Substitutions in a nanobody against a cyanobacterial helix-turn-helix protein

Target, a helix-turn-helix protein from Cyanobacteriota (possibly one domain of it): MGKAGQALKKVLETYEISQNQLAVIMQTARSNVHRWINETRDPTAEAVLEIRDGLERINPNAAKDFIKLYLGDSVEEY

Starting nanobody (VHH): QVQLVESGGGLVQPGGSLRLSCAASGITSDSYVAGWYRQAPGKQRELVARSYSEDSARYADSVKGRFTISRDNDKSTVYLQMNSLKPEDTAVYYCNIRMIDFRRVGPVDSWGQGTQVTVSS

Numbering is sequential along each chain and follows no antibody scheme. All structures and binding outcomes here are computed, and none has experimental support.

The site spans two helical stretches of the target, Lys10 to Tyr15 and Asn61 to Leu69, with the loop residues Glu16 and Asn59. The binder starts with CDR1 against target Tyr15 and Asn61, CDR2 against Glu16 and Asn59, and CDR3 across both helices. Each candidate is built on the running best, initially the starting design, and compared with it.

With isoleucine 100 to leucine, phenylalanine 102 to leucine and arginine 103 to glutamate, all in CDR3, predicted binding is about as strong as in the running best. Leu100 still rests on target Thr14, Asp65 and Leu69 but leaves Lys10, as does the nearby binder backbone. Leu102 keeps target Leu69 and loses Lys68, while position 103 was only peripheral. The retained nonpolar packing may suffice. The substitutions are not kept.

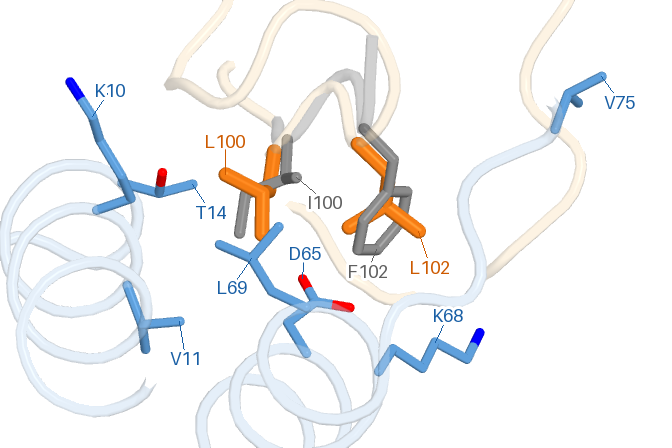
Isoleucine 100 and phenylalanine 102 to leucine near target Thr14, Lys68 and Leu69, with old side chains gray, new ones orange and target residues blue. Throughout, dashed lines are the polar contacts of just the one model drawn; the text follows the consensus of the predictions, so the two can differ.

Combining valine 33 to asparagine, isoleucine 100 to phenylalanine and arginine 103 to lysine greatly impairs predicted binding. Val33 in CDR1 lay against target Tyr15, and Ile100 between the helices. The candidate has no reliable pose, so a polar group at 33 or excess bulk at 100 remains a conjectured cause.

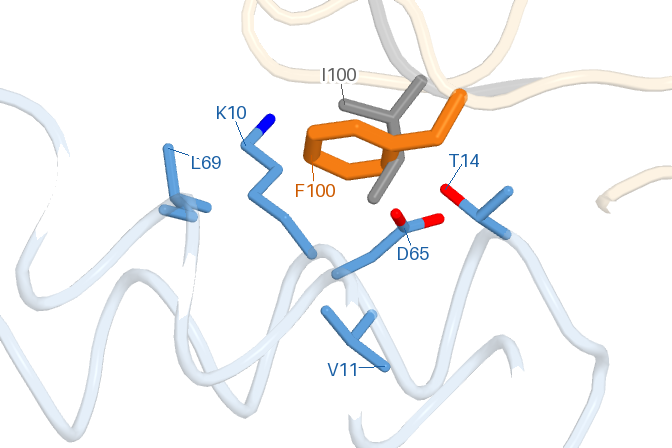
Isoleucine 100 to phenylalanine near target Thr14, Asp65 and Leu69.

Tyrosine 32 to arginine, phenylalanine 102 to leucine and arginine 103 to proline give a much worse predicted binder, again without a dependable pose. Tyr32 only grazed target Tyr15, and Arg103 target Val75. Since Leu102 was tolerated earlier, Arg32 or the backbone constraint of Pro103 is the likelier cause.

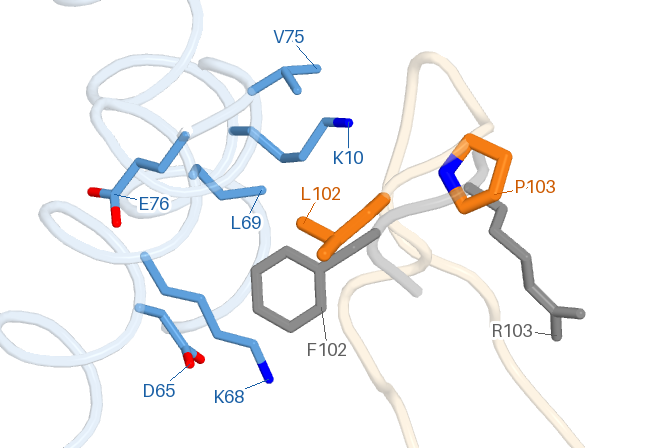
Phenylalanine 102 to leucine and arginine 103 to proline near target Lys68, Leu69 and Val75.

For arginine 98 to asparagine with aspartate 101 to serine, the predicted outcome is a large loss of affinity. Arg98 in CDR3 lay on target Thr14 and formed a salt bridge with Glu16, while Asp101 made a backbone hydrogen bond to Lys10. The new pose is uncertain, but short, neutral asparagine cannot reproduce that bridge, which may explain the loss.

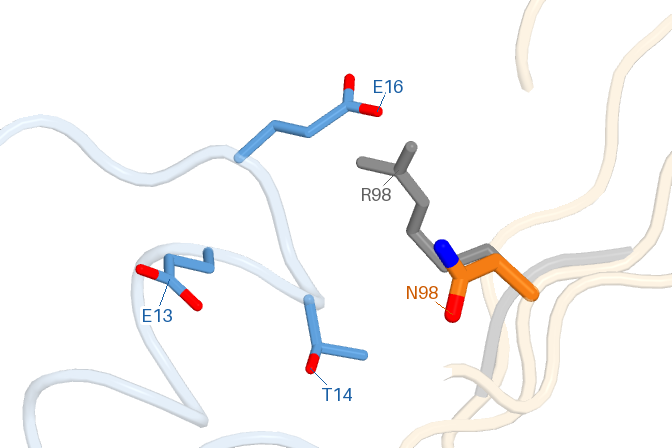
Arginine 98 to asparagine, laid onto the earlier design's pose, near target Glu13, Thr14 and Glu16.

With arginine 50 to glycine and tyrosine 52 to tryptophan, modelled binding is weaker than in the running best. Both original CDR2 residues engaged target Glu16, Arg50 by charge and Tyr52 by hydrogen bonding and packing. Losing the charge and the hydroxyl together may be costly, although no trustworthy pose emerges to show it.

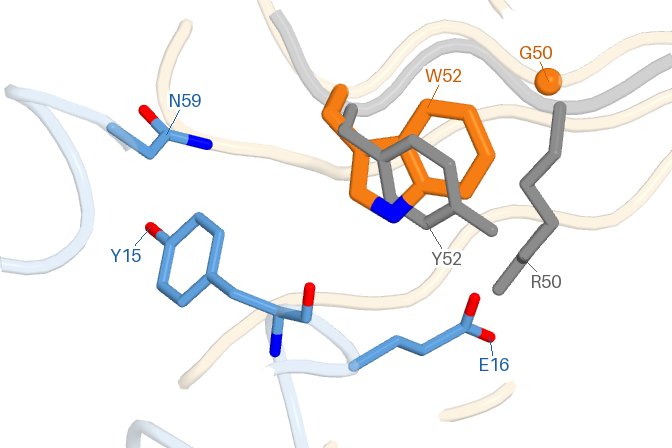
Arginine 50 to glycine and tyrosine 52 to tryptophan near target Tyr15, Glu16 and Asn59.

Pairing arginine 50 to isoleucine with proline 107 to threonine scarcely moves predicted binding. Ile50 gives up the salt bridge to target Glu16, against which binder Arg98 now packs. In CDR3, Thr107 loses proline's contact with target Glu13 but adds a hydrogen bond to Thr14. Either the bridge is dispensable or the gains offset it. The running best stands.

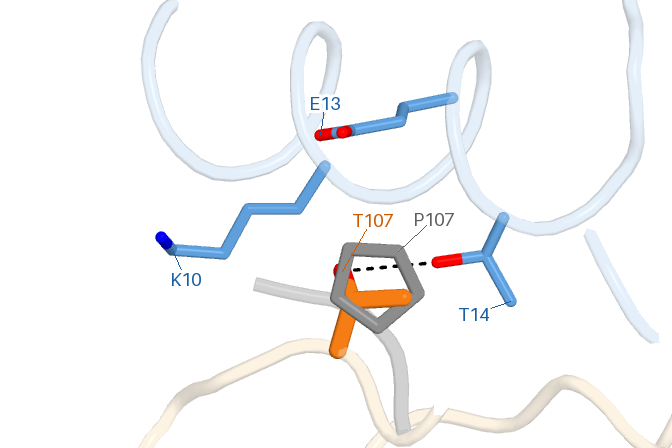
Proline 107 to threonine near target Lys10, Glu13 and Thr14.

Serine 31 to threonine with tyrosine 52 to methionine yields a worse predicted binder. In CDR1, Ser31 touched only target Asn61, whereas Thr31 also reaches Lys64 and hydrogen-bonds to Asp65 and, through backbone, to Tyr15. Met52 keeps the backbone bond to target Asn59 but loses both packing and hydrogen bonding with Glu16, which plausibly outweighs those gains.

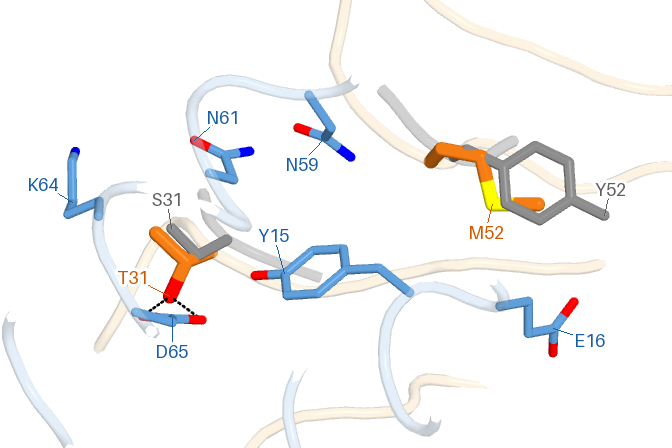
Serine 31 to threonine and tyrosine 52 to methionine near target Glu16, Asn61 and Asp65.

For arginine 104 to threonine, the prediction is essentially no change in affinity. This CDR3 position loses its backbone hydrogen bond to target Lys10, and binder Ile100 and Asp101 also leave that lysine, while Phe102 gains target Asp65. These Lys10 contacts appear expendable. Arg104 stays.

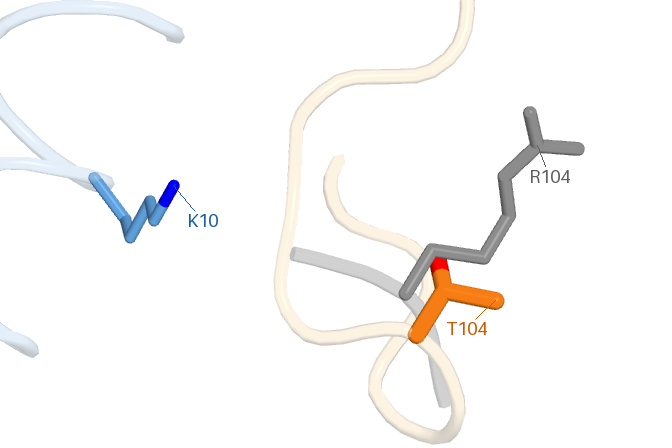
Arginine 104 to threonine near target Lys10.

With serine 31 to threonine, serine 53 to asparagine and serine 56 to isoleucine, predicted binding is stronger than in the running best. Thr31 repeats its contacts with target Tyr15, Asn61, Lys64 and Asp65. The CDR2 serines had little or no contact, but the longer Asn53 hydrogen-bonds to target Asn59 and Ile56 packs against it. Binder Tyr52 gains target Tyr15, while Asp30 loses its backbone bond to Asn61. The individual contributions are not separated, and all three substitutions are carried forward.

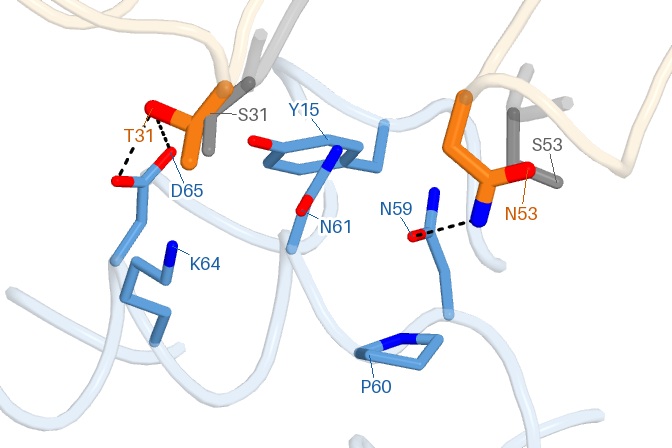
Serine 31 to threonine and serine 53 to asparagine near target Tyr15, Asn59 and Asp65.

Making tyrosine 52 to arginine together with arginine 104 to glutamate sharply impairs predicted binding and leaves the pose unresolved. Arginine might seem suited to target Glu16, but it removes the ring that lay on Tyr15 and Glu16 and adds charge near binder Arg50. The charge reversal at 104, which had bonded to target Lys10, may also contribute.

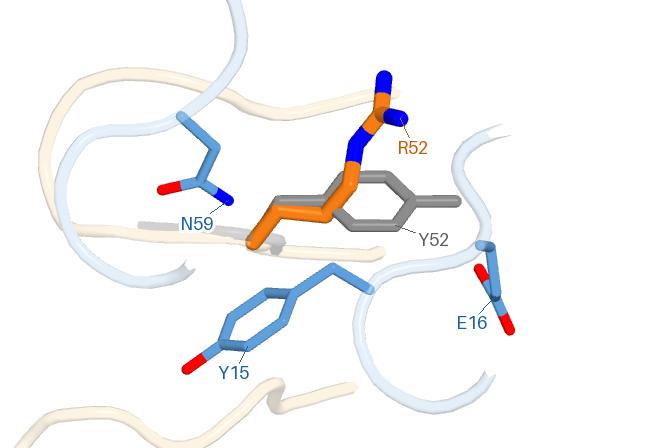
Tyrosine 52 to arginine near target Tyr15, Glu16 and Asn59.

Tyrosine 52 to glutamine with arginine 104 to isoleucine produces a worse modelled binder. Gln52 preserves the hydrogen bonds to target Glu16 and Asn59, Ile104 keeps the backbone bond to Lys10, and binder Arg58 gains a salt bridge to Glu16. What disappears is the packing on target Tyr15 and Glu16, suggesting that hydrogen bonding alone does not replace tyrosine.

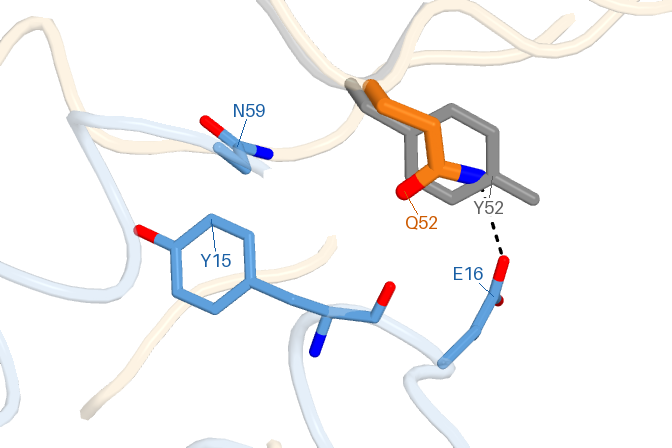
Tyrosine 52 to glutamine near target Tyr15, Glu16 and Asn59.

For valine 105 to glutamine, the predicted outcome is a gain of affinity. Val105 in CDR3 merely brushed target Lys10. The longer Gln105 packs on target Leu69 and takes over backbone bonding to Lys10 from binder Asp101 and Arg104. Binder Phe102 gains target Asp65, and Pro107 replaces Ile100 against Lys10. Glutamine's reach probably helps seat the loop, and it is carried forward.

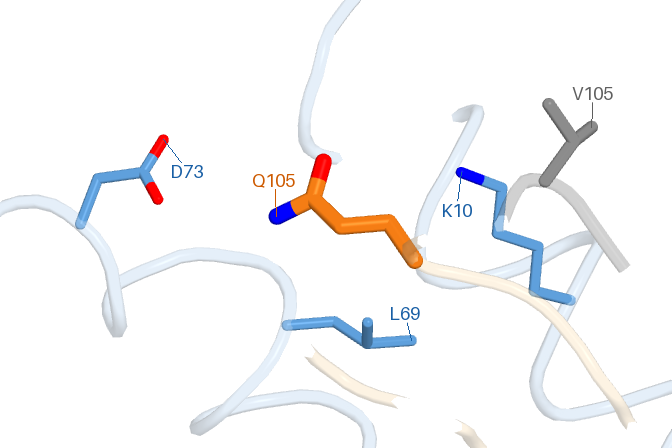
Valine 105 to glutamine, with the old binder laid onto the new pose, near target Lys10, Leu69 and Asp73.

With isoleucine 100 to valine, phenylalanine 102 to isoleucine and glycine 106 to arginine, computed binding is weaker than in the running best. Val100 loses target Val11, Ile102 loses Asp65, and binder Gln105 leaves Leu69. Arg106, like glycine, hardly meets target Lys10, though it brings a like charge nearby. Thinner packing across the helices is a plausible cause.

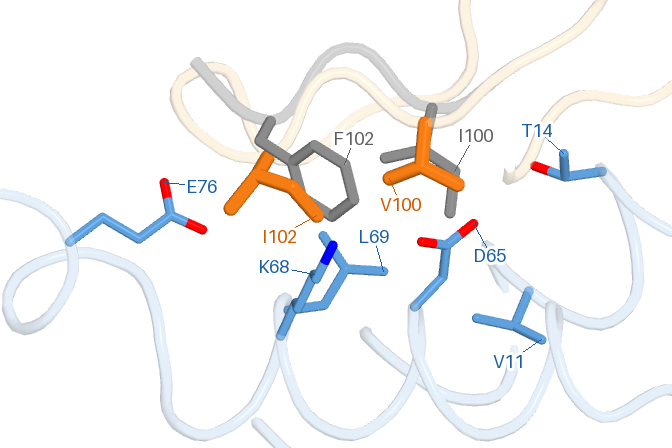
Isoleucine 100 to valine and phenylalanine 102 to isoleucine near target Val11, Asp65 and Leu69.

Changing threonine 31 to valine impairs predicted binding. Valine has nearly the same shape but no hydroxyl. It keeps target Asn61 while losing Lys64 and the hydrogen bonds to Asp65 and Tyr15, and CDR3 sheds some packing too. As the only substitution, it points to a role for the hydroxyl beside target Asp65.

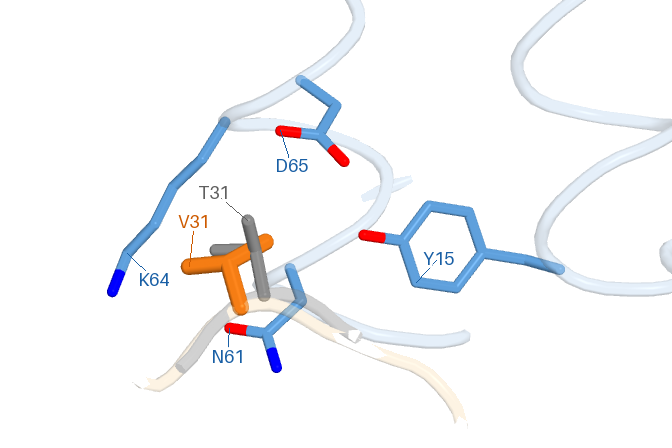
Threonine 31 to valine near target Tyr15, Asn61, Lys64 and Asp65.

Glycine 106 to glutamate with proline 107 to isoleucine gives a better predicted binder. The contacts do not explain this. Ile107 lies on target Lys10 and Glu13 as proline did, and Glu106 only skims Lys10. Binder Ile100 loses target Val11, and Gln105 its backbone bond to Lys10. Longer-range attraction to the lysine or altered loop flexibility could contribute. Both substitutions are carried forward.

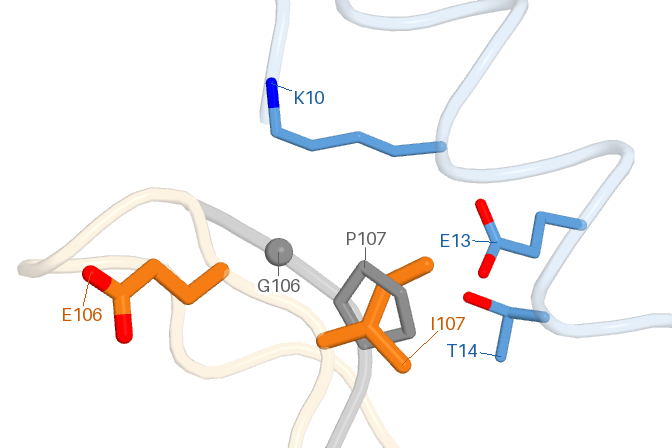
Glycine 106 to glutamate and proline 107 to isoleucine near target Lys10, Glu13 and Thr14.

For arginine 58 to lysine in CDR2, predicted affinity is about unchanged. Arg58 forms a salt bridge with target Glu16 in the running best, whereas lysine makes no lasting contact. The bridge may be redundant, since binder Arg50 and Arg98 also serve that glutamate. Arg58 stays.

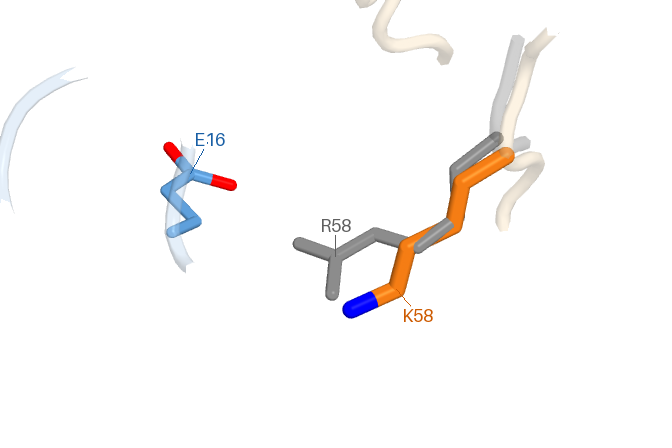
Arginine 58 to lysine near target Glu16.

With arginine 50 to threonine and phenylalanine 102 to tryptophan, predicted binding is weaker than in the running best. Thr50 loses the bridge to target Glu16, and binder Arg98 shifts its hydrogen bond from the backbone of target Glu13 to that of Thr14. Trp102 keeps target Lys68 and Leu69 but trades Asp65 for Gly72 and Asp73. An earlier candidate tolerated losing Arg50, so the larger ring may be at fault, but neither substitution is isolated.

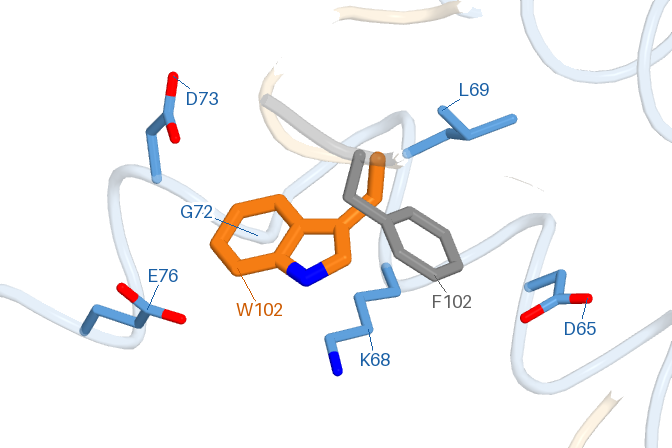
Phenylalanine 102 to tryptophan near target Asp65, Lys68, Leu69, Gly72 and Asp73.

Combining threonine 28 to serine with phenylalanine 102 to leucine impairs predicted binding. Position 28 in CDR1 has no stable contact in either form. Leu102 keeps target Lys68 and Leu69 but loses Asp65, while binder Ile100 regains Val11. Leucine was tolerated in the first candidate, before Phe102 reached Asp65, so its cost may depend on how the loop sits.

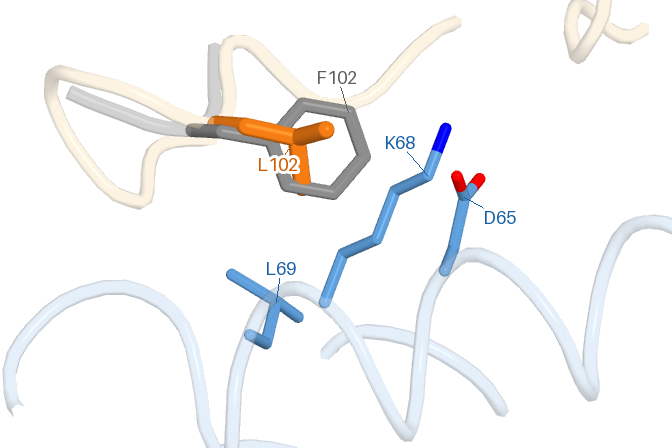
Phenylalanine 102 to leucine near target Asp65, Lys68 and Leu69.

The best design overall carries Thr31, Asn53, Ile56, Gln105, Glu106 and Ile107. It is predicted to bind far better than the starting design, and its interface is modelled with confidence.

Final nanobody: QVQLVESGGGLVQPGGSLRLSCAASGITSDTYVAGWYRQAPGKQRELVARSYNEDIARYADSVKGRFTISRDNDKSTVYLQMNSLKPEDTAVYYCNIRMIDFRRQEIVDSWGQGTQVTVSS

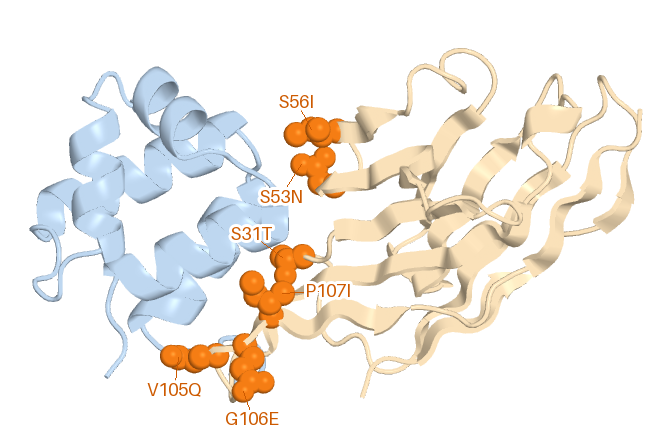
The whole final complex, with the target pale blue, the binder pale orange and side chains that differ from the start as orange spheres.

Against this target, the predictions favor a small hydroxyl side chain at binder position 31, beside target Asp65, and tyrosine at 52, both packing and hydrogen-bonding at target Tyr15 and Glu16. They support a long, positive Arg98 toward target Glu16, while the bridges from binder Arg50 and Arg58 look individually less important. Binder Asn53 and Ile56, which cover target Asn59, are favored as a group with Thr31.

Across the helices, the predictions favor a branched aliphatic residue of isoleucine's size at binder position 100, phenylalanine at 102 over target Asp65, Lys68 and Leu69, and glutamine at 105 reaching Leu69. Glu106 and Ile107 near target Lys10 are favored as a pair, though backbone bonds to that lysine appear optional. Valine at 31 is the clearest thing to avoid. On evidence from combined substitutions, so are replacing Tyr52 or Arg98, making position 33 polar, placing an aromatic ring at 100 or proline at 103, and shrinking or enlarging Phe102 once it spans the helix.